A surface rich in alanine and glycine poses an awkward chemical problem, because it offers few side chains to grip and leaves a partner to find what purchase it can on methyl groups and backbone. The site studied here, on a transcriptional regulator from Acidithiobacillaceae, was largely of this kind, with a few aromatic and charged residues among its helices and adjoining loop. The binder was a nanobody (VHH). Every structure and every verdict on binding came from computation, and none from measurement.

Target sequence: MNLISYLDEFGNSALAQALGVTPSLISQWKTGRRNISPESAIRIERATAGAVTRAELRPDIFGPLHHEPQDRGAA

Starting nanobody: QVQLVESGGGLVQAGGSLRLSCAASGLTLSDYNLGWFRQAPGKEREFVAAITWAGLLYYADSVKGRFTISRDNSKNTQYLQMNSLKPEDTAVYYCAAGDPDRGNFFRDVDYWGQGTQVTVSS

Co-folded model of the target and the binder:
Amino acid sequence: MNLISYLDEFGNSALAQALGVTPSLISQWKTGRRNISPESAIRIERATAGAVTRAELRPDIFGPLHHEPQDRGAA
Amino acid sequence: QVQLVESGGGLVQAGGSLRLSCAASGLTLSDYNLGWFRQAPGKEREFVAAITWAGLLYYADSVKGRFTISRDNSKNTQYLQMNSLKPEDTAVYYCAAGDPDRGNFFRDVDYWGQGTQVTVSS
Repeated sequence: MNLISYLDEFGNSALAQALGVTPSLISQWKTGRRNISPESAIRIERATAGAVTRAELRPDIFGPLHHEPQDRGAA
Repeated sequence: QVQLVESGGGLVQAGGSLRLSCAASGLTLSDYNLGWFRQAPGKEREFVAAITWAGLLYYADSVKGRFTISRDNSKNTQYLQMNSLKPEDTAVYYCAAGDPDRGNFFRDVDYWGQGTQVTVSS
């Protein structure tokens, strides 16, 4: 399941609470205003029990093992 | 040795309620993804409800608004409150636990209970 579909069904607040982050950060991830770091991608996958995977969130890093890590300068 | 033991099943009239319990030994439930699955005769086992180790809740569409999963860490037990039961809910209900580090809980359950029968009469 991609992050947008997940959040449309389950809401931003539940994920924010599970991760210990603000709903604003979840919204910024959803809209693409902020990159999802590799560490955050792993945390999202673990918190959602695999409903949203790190490969879905950062295919450039965790995709089918053919990609070099890329980062847009997010923190 | 890990054991998951379900209780609380039985026969109930449509519209009624049951509360299933799943007591764990050999693992600490708060460290695991937890859930319930069910299997009716002649059907594949299907997902019912889950609570992740981080506290996220999932329900199958067929049970949303009627069933509530919860856990009590002090008793090392998870629960499934089933309200407004329908004949279609008749199945063997299985308690499940999964290691959050081993992948997708919905596909890869690590531990199963032996099951408890729920029968809903019309």

Residues were numbered sequentially along each chain, without an antibody numbering scheme. In the starting model, CDR2 lay against the target's helices, while CDR3 reached target R46 and the loop at A49 to A51. Each mutation was made in the nanobody and judged against the current lead, initially the starting design.

## T52F in CDR2

Binding after T52F was predicted to be weaker. The threonine had hydrogen-bonded to the backbone of target A47 and rested against A49, whereas the mutant could not be placed reliably. Phenylalanine has no hydroxyl to offer, and its ring was probably too large so near the target's main chain.

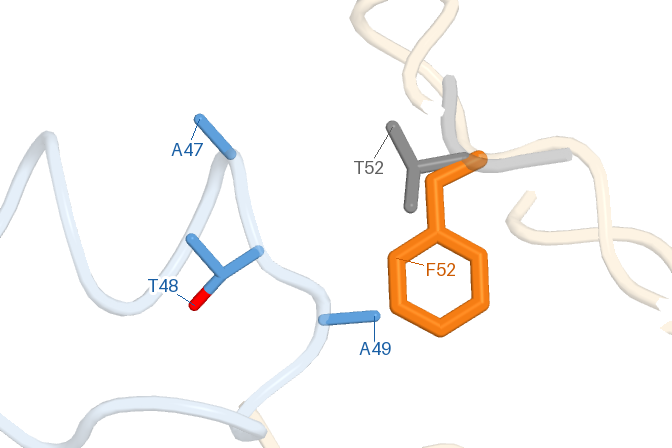
T52F overlaid on the earlier pose near target A47, T48 and A49, with the old side chain gray, the new one orange and target residues blue. These views use one predicted model apiece and draw its polar contacts as dashes; the description keeps to bonds found in a majority of the models.

## N104S in CDR3

In the N104S mutant, predicted recognition of the target was intact. Asparagine and serine alike only grazed target A49 and G50, so the amide seemed to contribute little in this setting. With nothing gained, the starting design remained the lead.

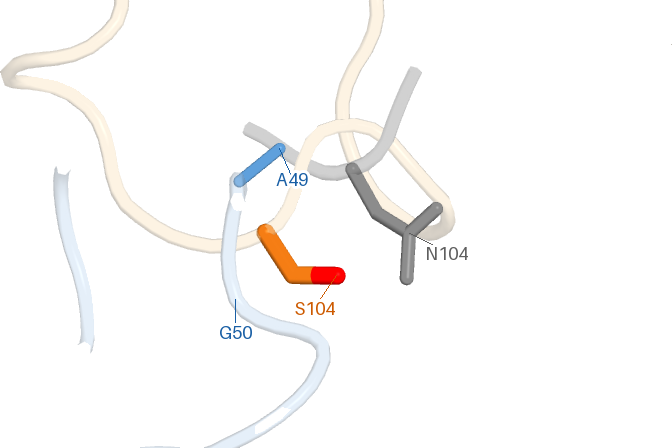
N104S beside target A49 and G50.

## D101V in CDR3

D101V was predicted to bind more loosely than the current lead. The aspartate had formed a salt bridge with target R46, and no dependable pose emerged with valine. Taking away the arginine's countercharge and leaving a hydrocarbon in its place was the likely cost.

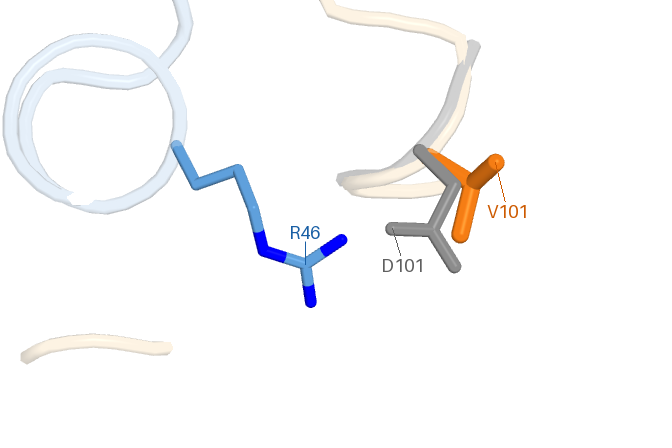
D101V overlaid on the earlier pose, with target R46.

## L56F in CDR2

The model suggested that L56F lowered affinity. Leucine had nestled among target A14, L15, A18, A47 and T48, but the mutant's position was uncertain. Since both side chains are hydrophobic, shape was the probable cause: a flat, rigid ring may not fit a hollow that accommodates a branched chain.

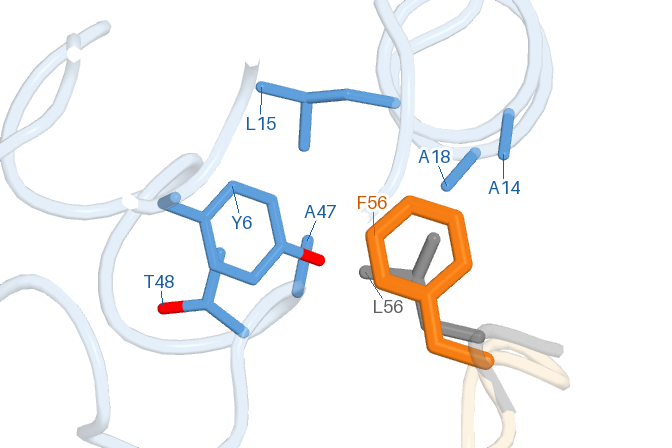
L56F among target Y6, A14, L15, A18, A47 and T48.

## Y58W in CDR2

Against the current lead, Y58W was expected to be the weaker binder. The tyrosine had hydrogen-bonded to target Y6 and the backbone of T48 while lying against Y6, F10, T48 and A51. Tryptophan yielded no trustworthy complex, perhaps because its larger indole could not reproduce the placement of the phenolic hydroxyl.

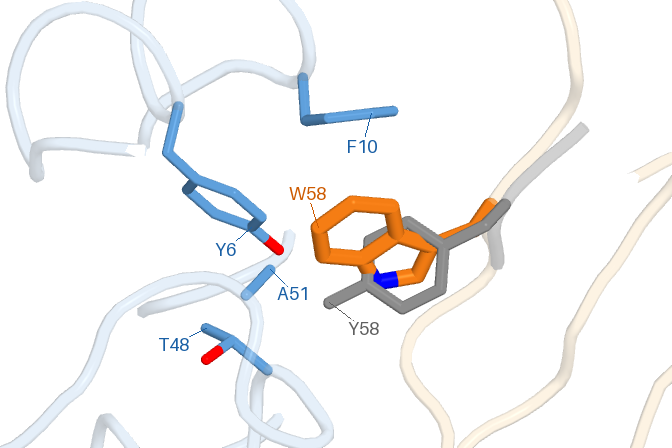
Y58W with target Y6, F10, T48 and A51.

## F106N in CDR3

The F106N mutant was predicted to engage the target less strongly than the lead did. Phenylalanine had covered target A51, and the model could not settle on a binding mode with asparagine. A small polar amide is presumably a poor substitute for a ring against an alanine methyl group.

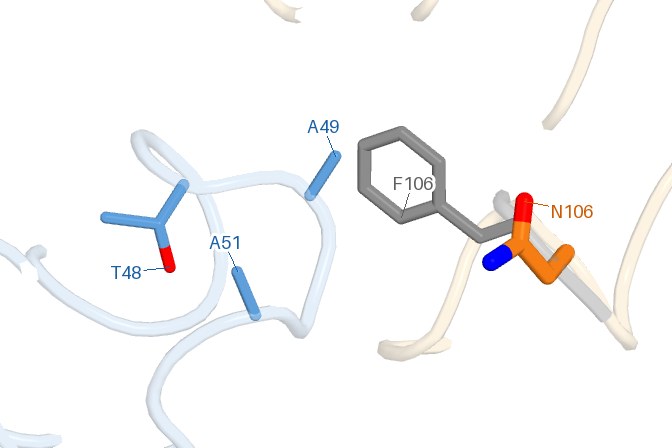
F106N near target T48, A49 and A51.

## N33H in CDR1

Predicted binding after N33H was stronger. Asparagine had only skimmed target A49; histidine packed against it and hydrogen-bonded to the backbone of R46, while nanobody W53 lost its own bond to that backbone. The imidazole apparently repaid this loss by combining a polar nitrogen with a flat packing face. This mutant became the current lead.

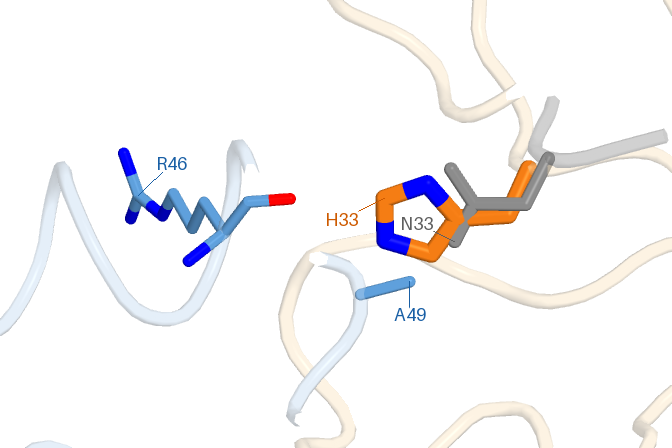
N33H with target R46 and A49.

## T52S in CDR2

With T52S, computed recognition of the target improved. Serine kept the hydrogen bond to the backbone of target A47 but gave up threonine's packing against T48 and A49. Meanwhile, nanobody F105 gained contact with target A49, and F106 with A51. Removing a methyl group may have let CDR3 settle closer, and N33H/T52S was carried forward.

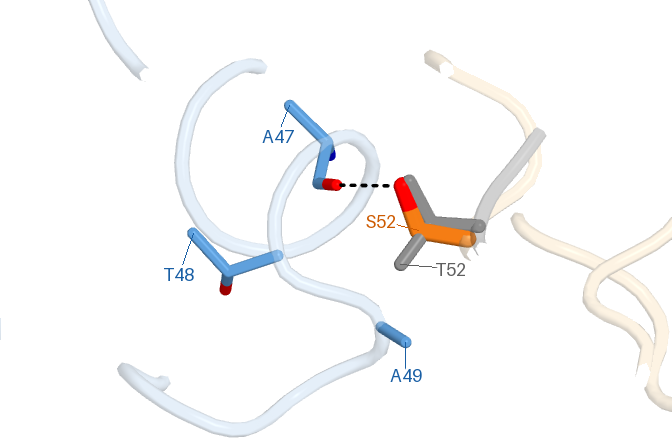
T52S beside target A47, T48 and A49.

## F105L in CDR3

F105L was flagged by the model as far looser than the current lead. Phenylalanine had both leaned on target A49 and shared a backbone-to-backbone hydrogen bond with it, whereas leucine scarcely reached that residue. Nanobody W53 regained its bond to the R46 backbone, but this did not compensate. The ring probably helped to hold its own main chain in position.

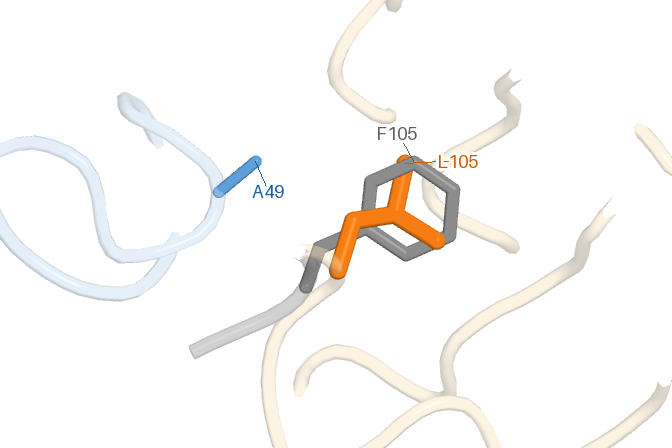
F105L next to target A49.

## W53Y in CDR2

According to the model, W53Y raised affinity. In the current lead, tryptophan made only glancing contact with target R46; tyrosine lay against the arginine and hydrogen-bonded to it. A phenol plausibly suited this partner by offering both a ring face and an oxygen acceptor. The lead became N33H/T52S/W53Y.

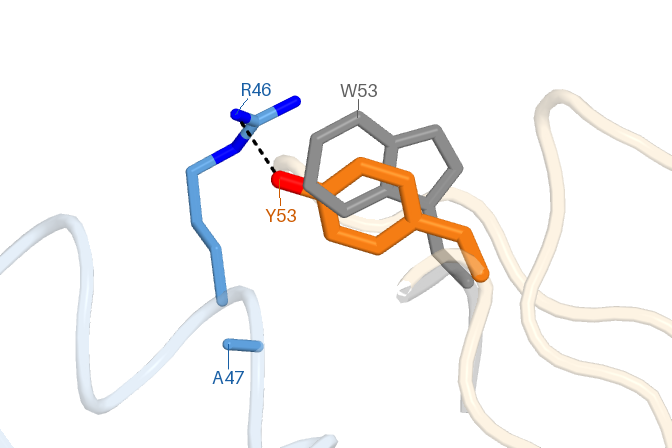
W53Y with target R46 and A47.

## H33I in CDR1

Relative to the current lead, H33I was predicted to be a much weaker binder. Histidine had bonded to the backbone of target R46 and contacted A49, and isoleucine gave no credible pose. Its side chain cannot form hydrogen bonds, and its branched bulk may have fitted poorly where a flat ring had been.

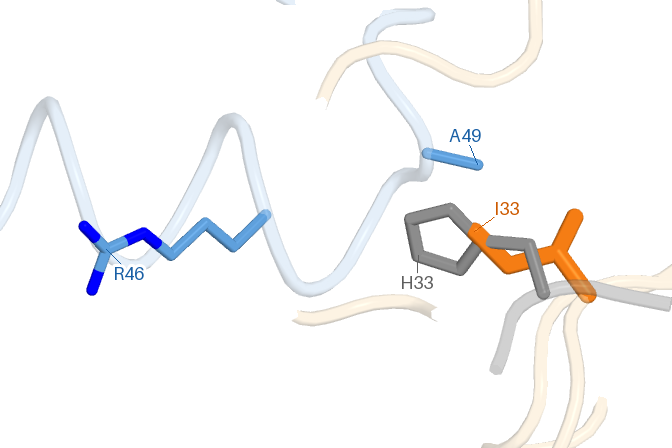
H33I near target R46 and A49.

## A54I in CDR2

The A54I mutant engaged the target far less strongly in the model. Isoleucine touched target A18 and A47, just as alanine had, but nanobody L56 lost contact with target L15. The added bulk thus found no new partner and may have levered the neighbouring leucine partly out of its hollow.

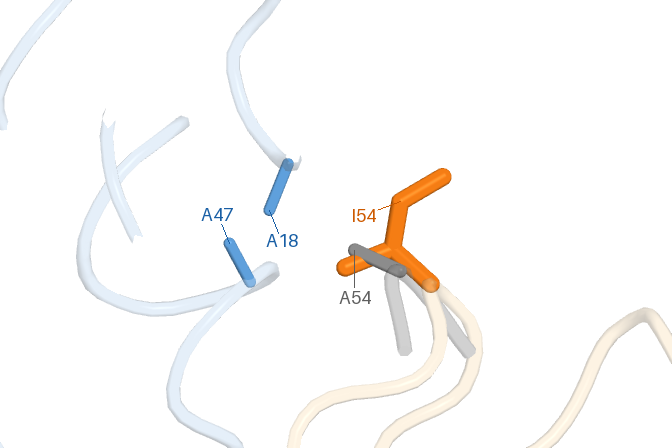
A54I with target A18 and A47.

## L57R in CDR2

Binding was expected to weaken after L57R. Both leucine and arginine made only marginal contact with target F10, so the contacts did not explain the result.

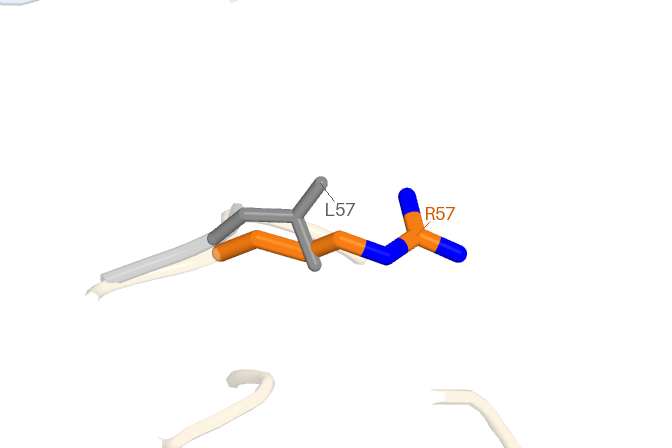
L57R, with no target residue close enough to be drawn.

## N104I in CDR3

Predicted recognition was poorer in the N104I mutant. The lead's asparagine rested on target G50, and isoleucine kept this contact while also reaching target T53, so the contacts gave no clear reason for the decline. Since serine had been tolerated in the starting design, this position may prefer a modest polar side chain.

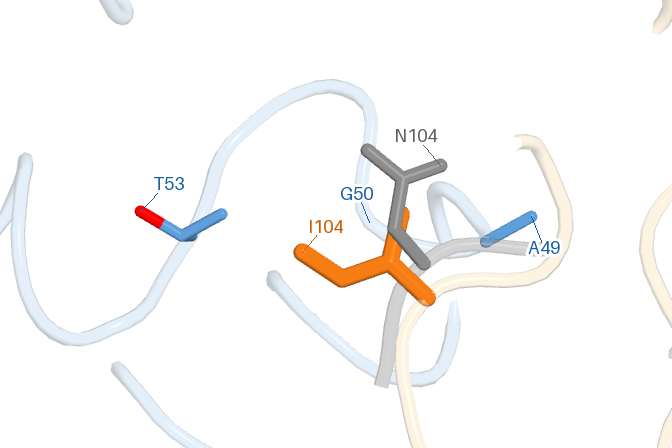
N104I with target A49, G50 and T53.

## H33D in CDR1

H33D was modelled as a looser binder than the current lead. Aspartate still touched target A49 but lost the hydrogen bond to the R46 backbone, and nanobody N104 lost contact with target G50. A carboxylate cannot donate to a backbone carbonyl, and it formed no salt bridge with the arginine. Taken with asparagine and isoleucine, this suggested a need for a donor with histidine's reach and shape.

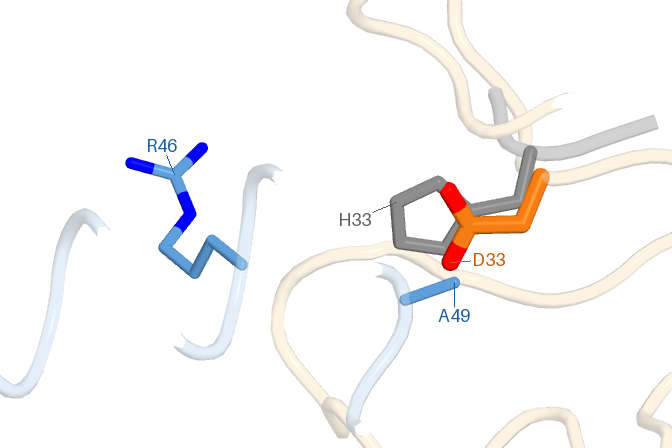
H33D near target R46 and A49.

## S52I in CDR2

The model suggested that S52I left affinity much lower. Serine had hydrogen-bonded to the backbone of target A47, and the isoleucine mutant could not be positioned with any certainty. Like phenylalanine, isoleucine added bulk and removed the hydroxyl. Because serine had also outperformed threonine, the position appeared to be a tight, polar one.

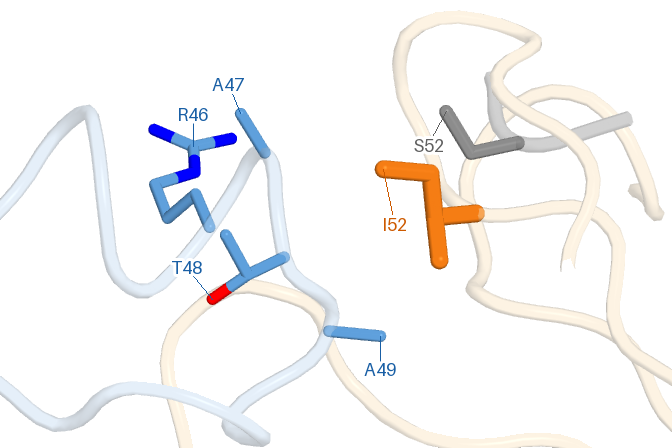
S52I among target R46, A47, T48 and A49.

## Y58F in CDR2

Compared with the current lead, Y58F was predicted to be by far the weaker binder. The ring still met target Y6, T48 and A51, but the hydrogen bonds to Y6 and the T48 backbone disappeared, as did contact with F10. Since only the hydroxyl had been removed, this group appeared central to the interface, consistent with the earlier result for tryptophan.

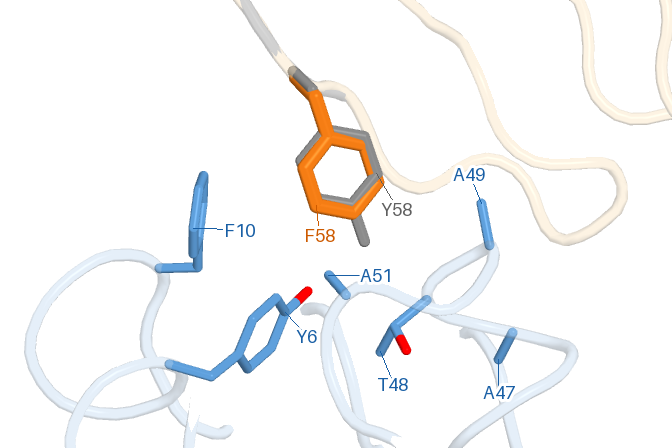
Y58F with target Y6, F10, A47, T48, A49 and A51.

## The resulting design and the preferences of the site

The best design overall was N33H/T52S/W53Y. It was predicted to bind far better than the starting nanobody, and its interface was modelled with confidence.

Final nanobody: QVQLVESGGGLVQAGGSLRLSCAASGLTLSDYHLGWFRQAPGKEREFVAAISYAGLLYYADSVKGRFTISRDNSKNTQYLQMNSLKPEDTAVYYCAAGDPDRGNFFRDVDYWGQGTQVTVSS

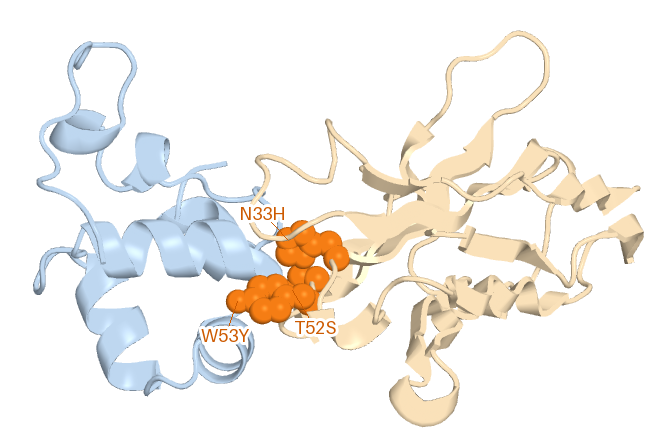
The whole final complex, with the target pale blue, the nanobody pale orange and the side chains that differ from the start as orange spheres.

The predictions favored a binder that satisfied the exposed backbone of target R46 to A49. On the nanobody, this meant histidine at 33, a small hydroxyl-bearing residue at 52, tyrosine at 58, whose hydroxyl also reached target Y6, and the main chain of F105. The side chain of target R46 was best served by an acidic residue at nanobody position 101 and tyrosine at 53. Nanobody K64 formed a salt bridge with target E9, although its contribution was never tested.

For nonpolar contact, the predictions favored close fit over size: alanine at nanobody position 54, leucine at 56 against the helices, and phenylalanines at 105 and 106 over target A49 and A51. They argued against extra bulk at 52, 54, 56 or 58, against losing the hydrogen-bonding groups at 33, 52 or 58 or the charge at 101, and against giving up either of those CDR3 rings. Even at the margins, arginine at 57 and isoleucine at 104 were disfavored.